User: The target is the Transcription regulator TrmB N-terminal domain-containing protein from the Microgenomates group.

Target sequence: MSIQTDNLPGLLEPFGLSQEEARIYLYLVEKRITTALSVSRHLHLGRTKVYRLLDKLIEKQLAVQRVDSAGFKFVANDPSQLDILLFRKEGEVAVLRKSLPQILATLKSRLGVAQPGSQIIYYRGKNGLSQVNWNLLRAKMEFASFEVATANAYLPKREAEKLRRQLVEKKIMTRTITNRKIIESFTEVSEMVSQWWQIRHIPSSILKIQADIFIYNDVYTACHYLEDGDIFCFEMYNRQLAEMQKQLFENLWKQAKKMEIVNDHGKAIITK

Starting nanobody, numbered sequentially along the chain: EVQLVESGGGLVQAGGSLRLSCVASGITLSKYGNAWYRQPPGNERDWVATIGSSYTSYADSVKGRFTVSRDNAKNTLYLQMNSLEPEDTATYYCWDNQNEIWGQGTLVTVSS

Structure prediction before any mutation:
């Protein structure tokens, strides 16, 4: 399957190009040598903006400026330059990874005291969902969950795996109730599957699970996935509510049937 | 009847060794995950070691001194405890995660 050319600018954006930078870069690659005026006309961008975007491509070493008797021309560097850009990003991440422990220690020592009391914190979109899931690491010993989809299906795989490894490092048990009759393999973190995860099935005639719900400590969390692709979550910090919801969970847990985990990667099926 | 029964606890001098056993009856020990926990006097139950199908994992406080193993033919989980210290004093419990069952515990006392 070849990559569609109308989607190609989107594939370049993770390399650090804006959508407009990516469009200009692709035009440069196709034309090999061109002028800012040609770019401006073809892409319907103002000339001042085109020069700024070309400068950014030159800073990224994806383009160079040539001068000849007819004036300034712009040339795309060999597309393999994207590999060098990727290599540099890997180096930047490596530096950050090495410095992060000291930064965290410093910031944690400066962290202000949170005000006590009941609060509702609202979260939106993929970033909000990510934060709600990372907050599960605050659980003391366990969290209880009702889940609509396969565990963490809405997080990027790499992020979900990091979270799962940290849950294991902190020895946090996850107890999950689902309407699904089959859970497909979802993780390489086999210790979570075998030691720190329990999964039970409940028929939708008893409880129709329509939101992801997490209960831990004094927190009740719900995440809703809307048909338009919008995501909203809230965390309610209220001990009395969380304790009541935990008791309701425990009642349903007793009715829910243990699923049989059949491999190290989290495949589970209902059993007799 | 389904149960896990621990044995092998007792009184031992610091620096000594003990081997704990946990025999399962009424179930087959899960091949995916079995664990040892311990509860020191007056404290909460703490994780000690886990054995899975292809891995073992240990609490930092016992690494290098304790070894978990499993004999599937005997349906038995073991904990070999060497170089025992007084802080290892606790009731030791066997756990099977898939069947969600604890043993009744065996007391280990390490004297100075």

Advisor: All structures and effects on binding here are a model's predictions, presumably reasonable but not measured.

User: What does Tyr55Phe do in the nanobody's CDR2?

Advisor: It is expected to help, and becomes the running best. Tyr55 lies against target Ser190 and Glu191 and hydrogen-bonds to Ser194. Phenylalanine gives up that bond but packs against all these residues, while binder Tyr32 gains contact with target Val262. Here the ring seems to matter more than its hydroxyl.

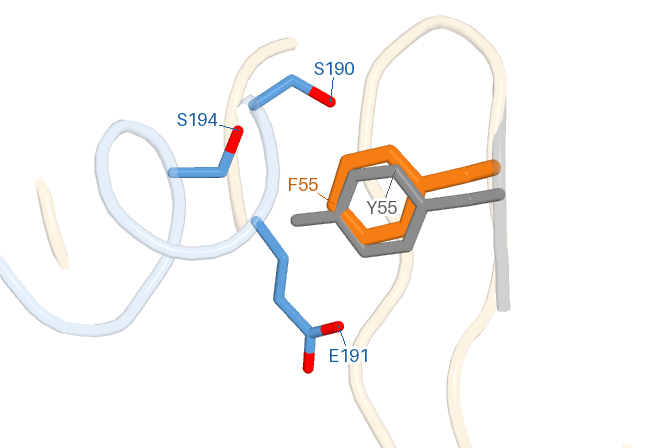
Tyr55Phe beside target Ser190, Glu191 and Ser194, with the old side chain gray, the new one orange and target residues blue. Dashes in these pictures mark polar contacts in a single prediction; some don't hold up in repeat predictions, and the text doesn't count them.

User: And Tyr32Lys, in CDR1?

Advisor: This candidate scores above the running best and replaces it. Tyr32 hydrogen-bonds with target Ser194 and the Val262 backbone, and rests on the loop from Val262 to Asp264. Lysine only grazes Glu260 and Ile261. The contacts don't explain the gain, though a positive charge may suit this acidic loop.

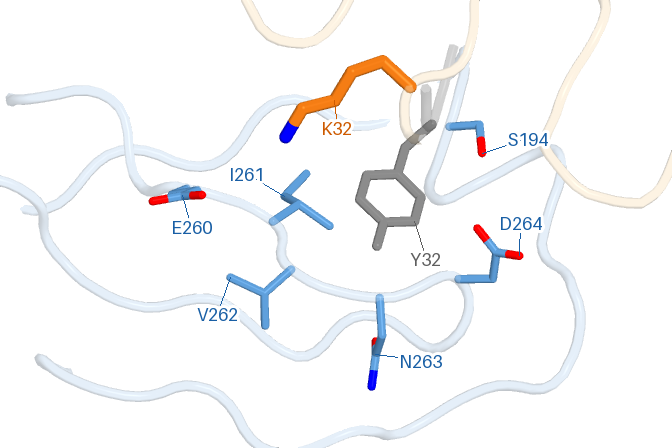
Tyr32Lys with target Ser194 and the stretch from Glu260 to Asp264.

User: What about Asn97Val, in CDR3?

Advisor: It is a far poorer predicted binder. Asn97 hydrogen-bonds to target Gln198 and the backbone of Ser194 and Trp197. Valine's side chain can neither donate nor accept such bonds, which is probably why the model finds no reliable binding position.

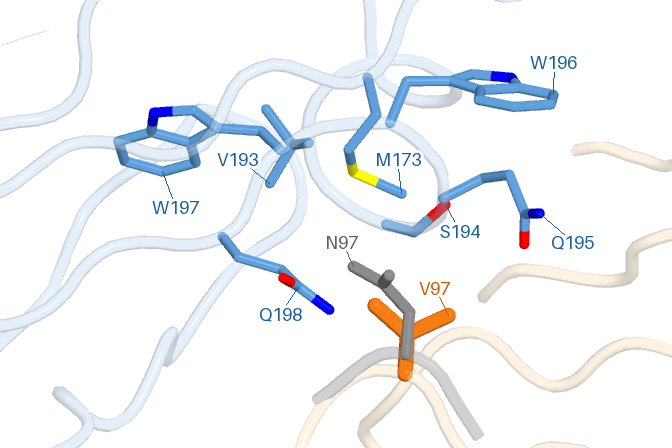
Asn97Val among target Ser194, Gln195, Trp197 and Gln198.

User: How does Ser53Asn + Phe55Tyr fare?

Advisor: The pair is expected to help and is carried forward, alongside Lys32. In CDR2, Asn53 keeps serine's hydrogen bond to target Asp264 and, being larger, also packs against it. Tyr55 recovers its bond to Ser194, with its packing narrowed to Glu191. Binder Asn97 gains a bond to the target's Gln195 backbone, while binder Gln98 loses its bonds to the Met259 and Ile261 backbone. Neither change can be credited alone.

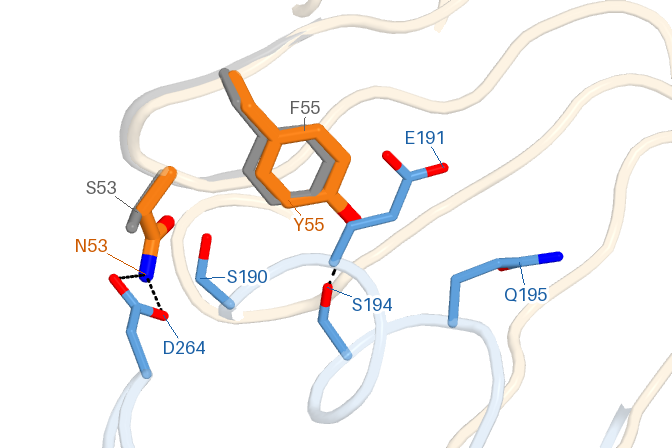
Ser53Asn + Phe55Tyr with target Ser190, Glu191, Ser194 and Asp264.

User: What happens with Trp95Gly, in CDR3?

Advisor: It scores far below the running best. Trp95 only brushes target Gln195 and Gln198, yet with glycine no dependable complex emerges. The large ring may support the nanobody's own structure, which flexible glycine could not do.

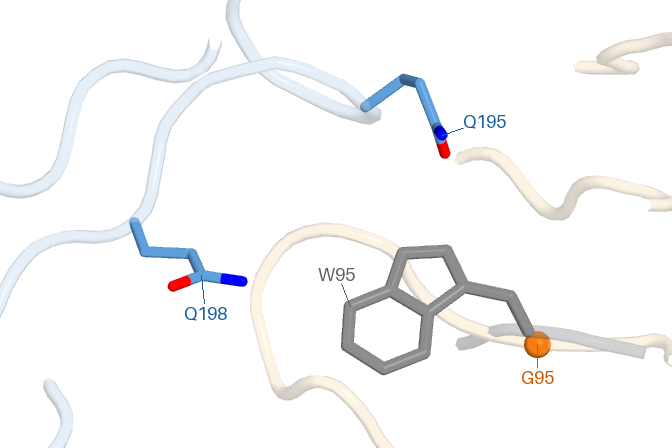
Trp95Gly, laid onto the earlier design's pose, near target Gln195 and Gln198.

User: And Lys32Tyr + Glu100Asp?

Advisor: Together they are expected to hurt badly, leaving the pose uncertain. Lys32 has no stable target contact, whereas CDR3's Glu100 forms a salt bridge with target Arg200 and lies against Gln198 and Lys258. Aspartate keeps the charge but may be too short. Tyrosine at 32 has already scored below lysine, so either change could contribute.

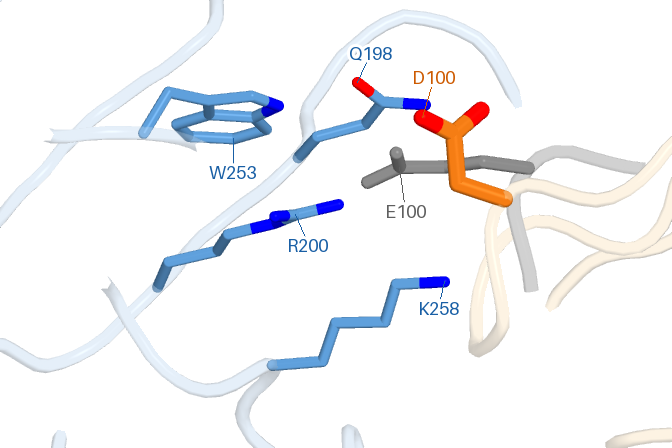
Glu100Asp with target Gln198, Arg200, Trp253 and Lys258.

User: What does Tyr55Ile do?

Advisor: It makes a much poorer predicted binder. Tyrosine's packing on target Glu191 and bond to Ser194 give way to a faint touch on Ser190. Binder Asn97 also loses its bonds to target Gln198 and the Gln195 backbone, although Gln98 regains its backbone partners. A branched side chain apparently covers this helix less well than a flat ring.

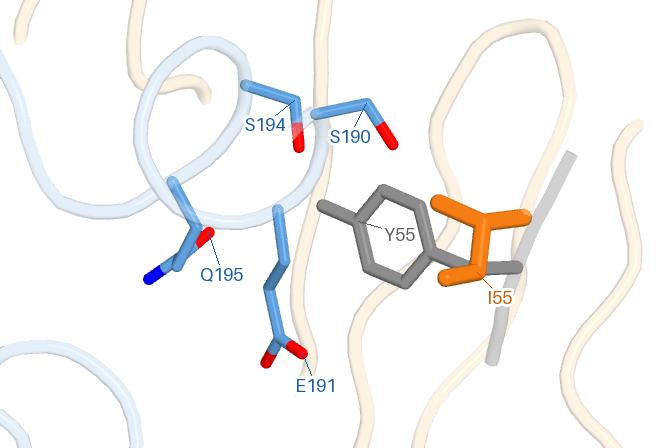
Tyr55Ile beside target Ser190, Glu191, Ser194 and Gln195.

User: What about Asn53Pro + Asn97Lys?

Advisor: This candidate scores far below the running best, and the model cannot place it confidently. Proline cannot donate Asn53's hydrogen bond to target Asp264, and long, charged lysine is unlikely to reproduce Asn97's bonds around Ser194 to Gln198. The pair alone cannot show which matters more.

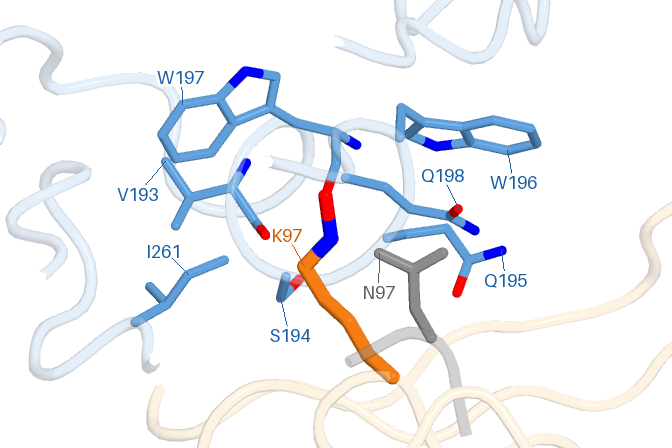
Asn97Lys with the target stretch from Val193 to Gln198, and Ile261.

User: And Tyr55Trp?

Advisor: It is expected to hurt. Tryptophan packs against target Ser190, Glu191 and Ser194, and hydrogen-bonds to Ser190 instead of Ser194. The cost is smaller than with isoleucine, suggesting that the site favors a ring but fits the bulkier indole less well.

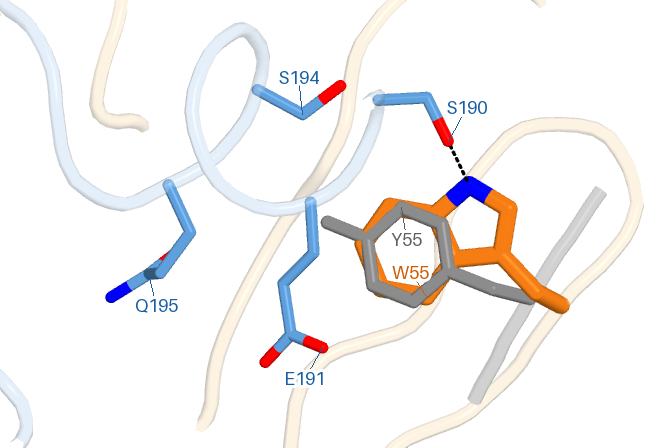
Tyr55Trp beside target Ser190, Glu191, Ser194 and Gln195.

User: How does Gln98Tyr fare, in CDR3?

Advisor: It scores below the running best. Gln98 skims the target loop from Lys258 to Ile261, while tyrosine settles against Glu260. The added packing brings no predicted benefit, and the contacts don't reveal why.

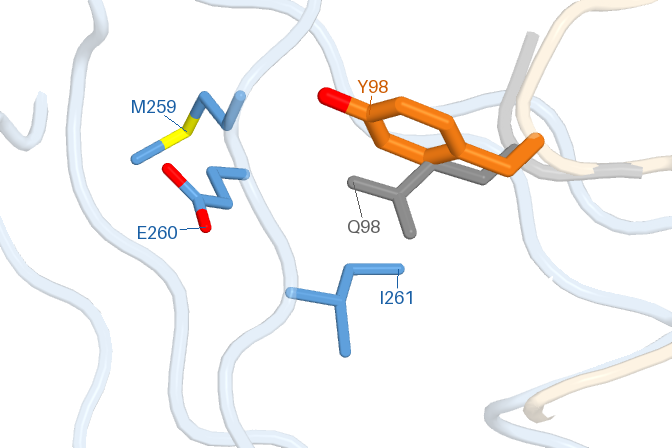
Gln98Tyr near target Met259, Glu260 and Ile261.

User: What does Asn53Pro do by itself?

Advisor: It gives a far poorer predicted binder. Proline still touches target Asp264, but the hydrogen bond is gone. Binder Asn97 trades its bond to the target's Gln195 backbone for packing on Ser194, and binder Gln98 bonds to the Ile261 backbone. Serine and asparagine can both donate to Asp264, so that ability probably matters, though proline may also distort CDR2.

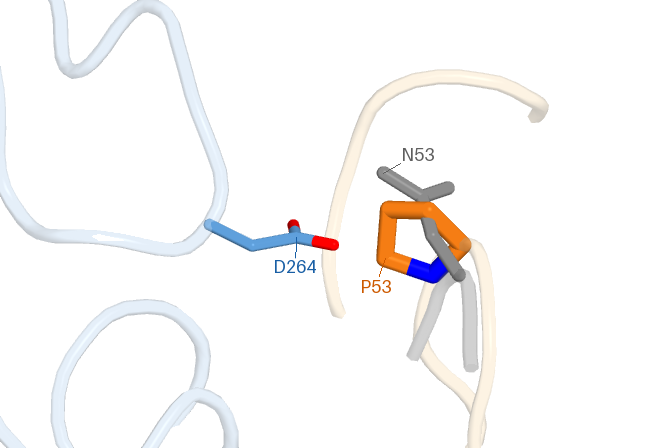
Asn53Pro next to target Asp264.

User: And Tyr55Phe + Gln98Asn?

Advisor: The combination is expected to hurt greatly. Phe55 packs on target Ser190, Glu191 and Ser194 without tyrosine's hydrogen bond, and Asn98 bonds to the target's Ile261 backbone. Binder Asn97 again loses its bond to the Gln195 backbone. Since Tyr55Phe scores well in the starting design, the cause could be Asn98, the altered surroundings, or both.

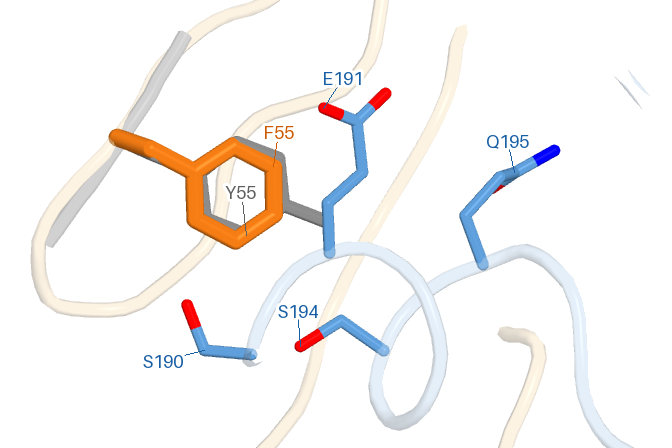
Tyr55Phe with target Ser190, Glu191, Ser194 and Gln195.

User: What happens with Thr50Glu + Asn53Val, both in CDR2?

Advisor: They score far below the running best and yield no trustworthy pose. Thr50 sits against target Gln195, where glutamate would add bulk and a negative charge near Glu191. Valine's side chain cannot hydrogen-bond to target Asp264. Either could be responsible.

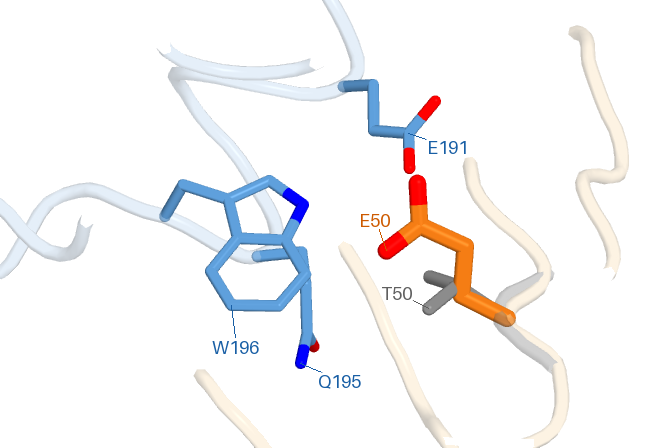
Thr50Glu, laid onto the earlier design's pose, near target Glu191, Gln195 and Trp196.

User: What about Asn99Asp, in CDR3?

Advisor: It is a much poorer predicted binder. Both residues hydrogen-bond to target Lys258 through their own backbone, so the contacts leave this unexplained. An extra negative charge beside binder Glu100 may be unfavorable.

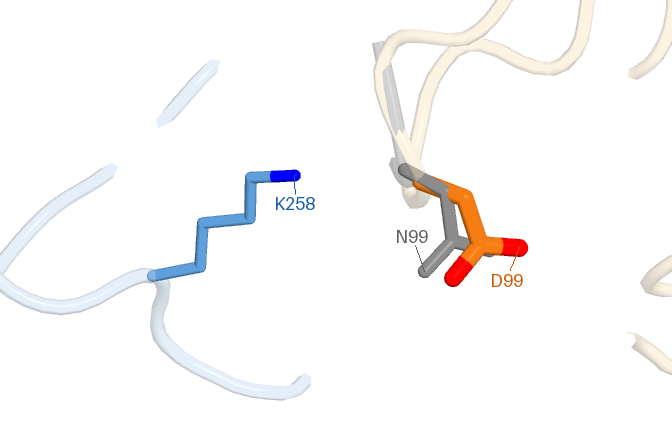
Asn99Asp next to target Lys258.

User: And Gly52Leu + Asn97Arg?

Advisor: This candidate scores far below the running best. The nanobody is modelled in a different pose, with Arg97 forming salt bridges to target Asp83 and Glu90 and resting on Phe87. Leu52 in CDR2 meets target Asp83 and Ile84, whereas glycine has no lasting contact. These new contacts apparently fail to make up for Asn97's network, though the changes' separate effects are unknown.

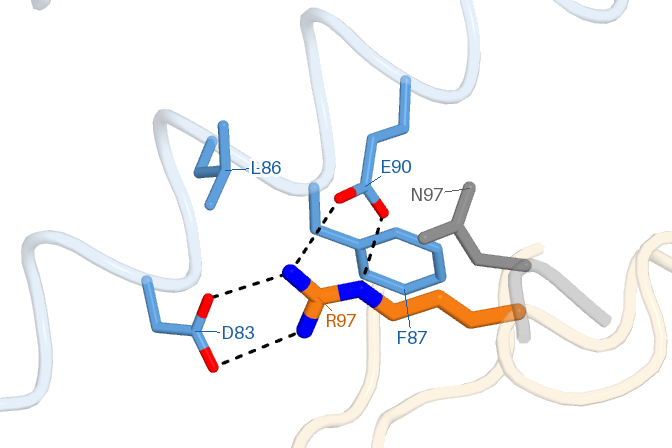
Asn97Arg, with the old binder laid onto the new pose, near target Asp83, Leu86, Phe87 and Glu90.

User: What does Asn97Lys do alone?

Advisor: It is expected to hurt severely, with no convincing pose even though Asn53 is intact. Asn97's compact amide bonds to target Gln198 and the backbone of Ser194, Gln195 and Trp197. Like valine, lysine lacks that mix of donor and acceptor, which likely explains the loss.

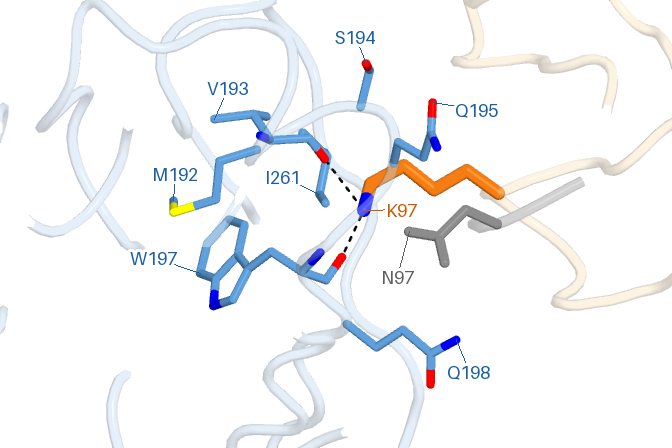
Asn97Lys with target Ser194, Gln195, Trp197, Gln198 and Ile261.

User: How does Ser57Ala fare, in CDR2?

Advisor: It scores far below the running best, and its placement becomes unreliable. Alanine removes only the hydroxyl that hydrogen-bonds to target Glu191, suggesting that this small contact helps anchor CDR2.

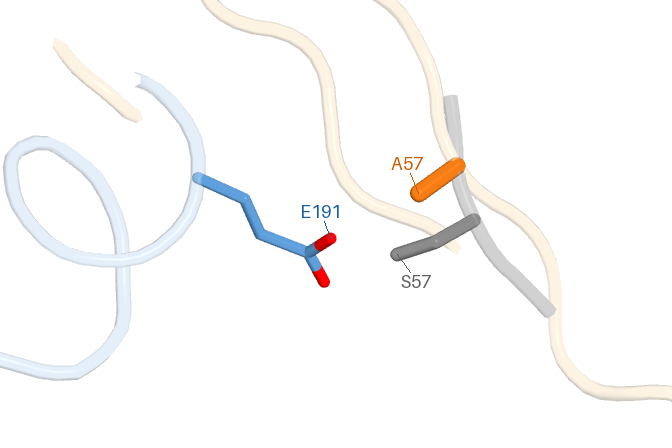
Ser57Ala next to target Glu191.

User: Which design comes out best overall?

Advisor: The one carrying Tyr32Lys + Ser53Asn, with position 55 back at tyrosine. It is a far better predicted binder than the start, and its interface is modelled with confidence.

Final sequence: EVQLVESGGGLVQAGGSLRLSCVASGITLSKKGNAWYRQPPGNERDWVATIGNSYTSYADSVKGRFTVSRDNAKNTLYLQMNSLEPEDTATYYCWDNQNEIWGQGTLVTVSS

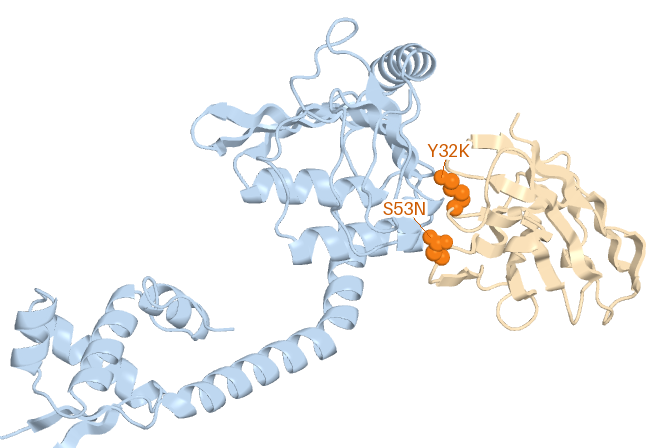
The whole final complex, with the target pale blue, the binder pale orange and side chains that differ from the start as orange spheres.

User: What does this target want from a binder?

Advisor: The predictions favor precisely sized polar side chains. In CDR3, they favor Asn97 bonding to the target between Ser194 and Gln198, and Glu100 reaching target Arg200, with Trp95, Gln98 and Asn99 retained.

In CDR2, they favor a hydrogen-bond donor at 53 for target Asp264, a hydroxyl at 57 for Glu191, and tyrosine or, depending on context, phenylalanine at 55 against the helix around Ser194. In CDR1, lysine at 32 is preferred to tyrosine despite making little contact. Binder Tyr37 and Thr50 meet target Gln195, and binder Trp47 rests on target Lys171 and Trp196, though none of these is changed alone.

The predictions argue against valine or long basic side chains at binder position 97, proline at 53, isoleucine or tryptophan at 55, alanine at 57, glycine at 95, tyrosine at 98 and aspartate at 99.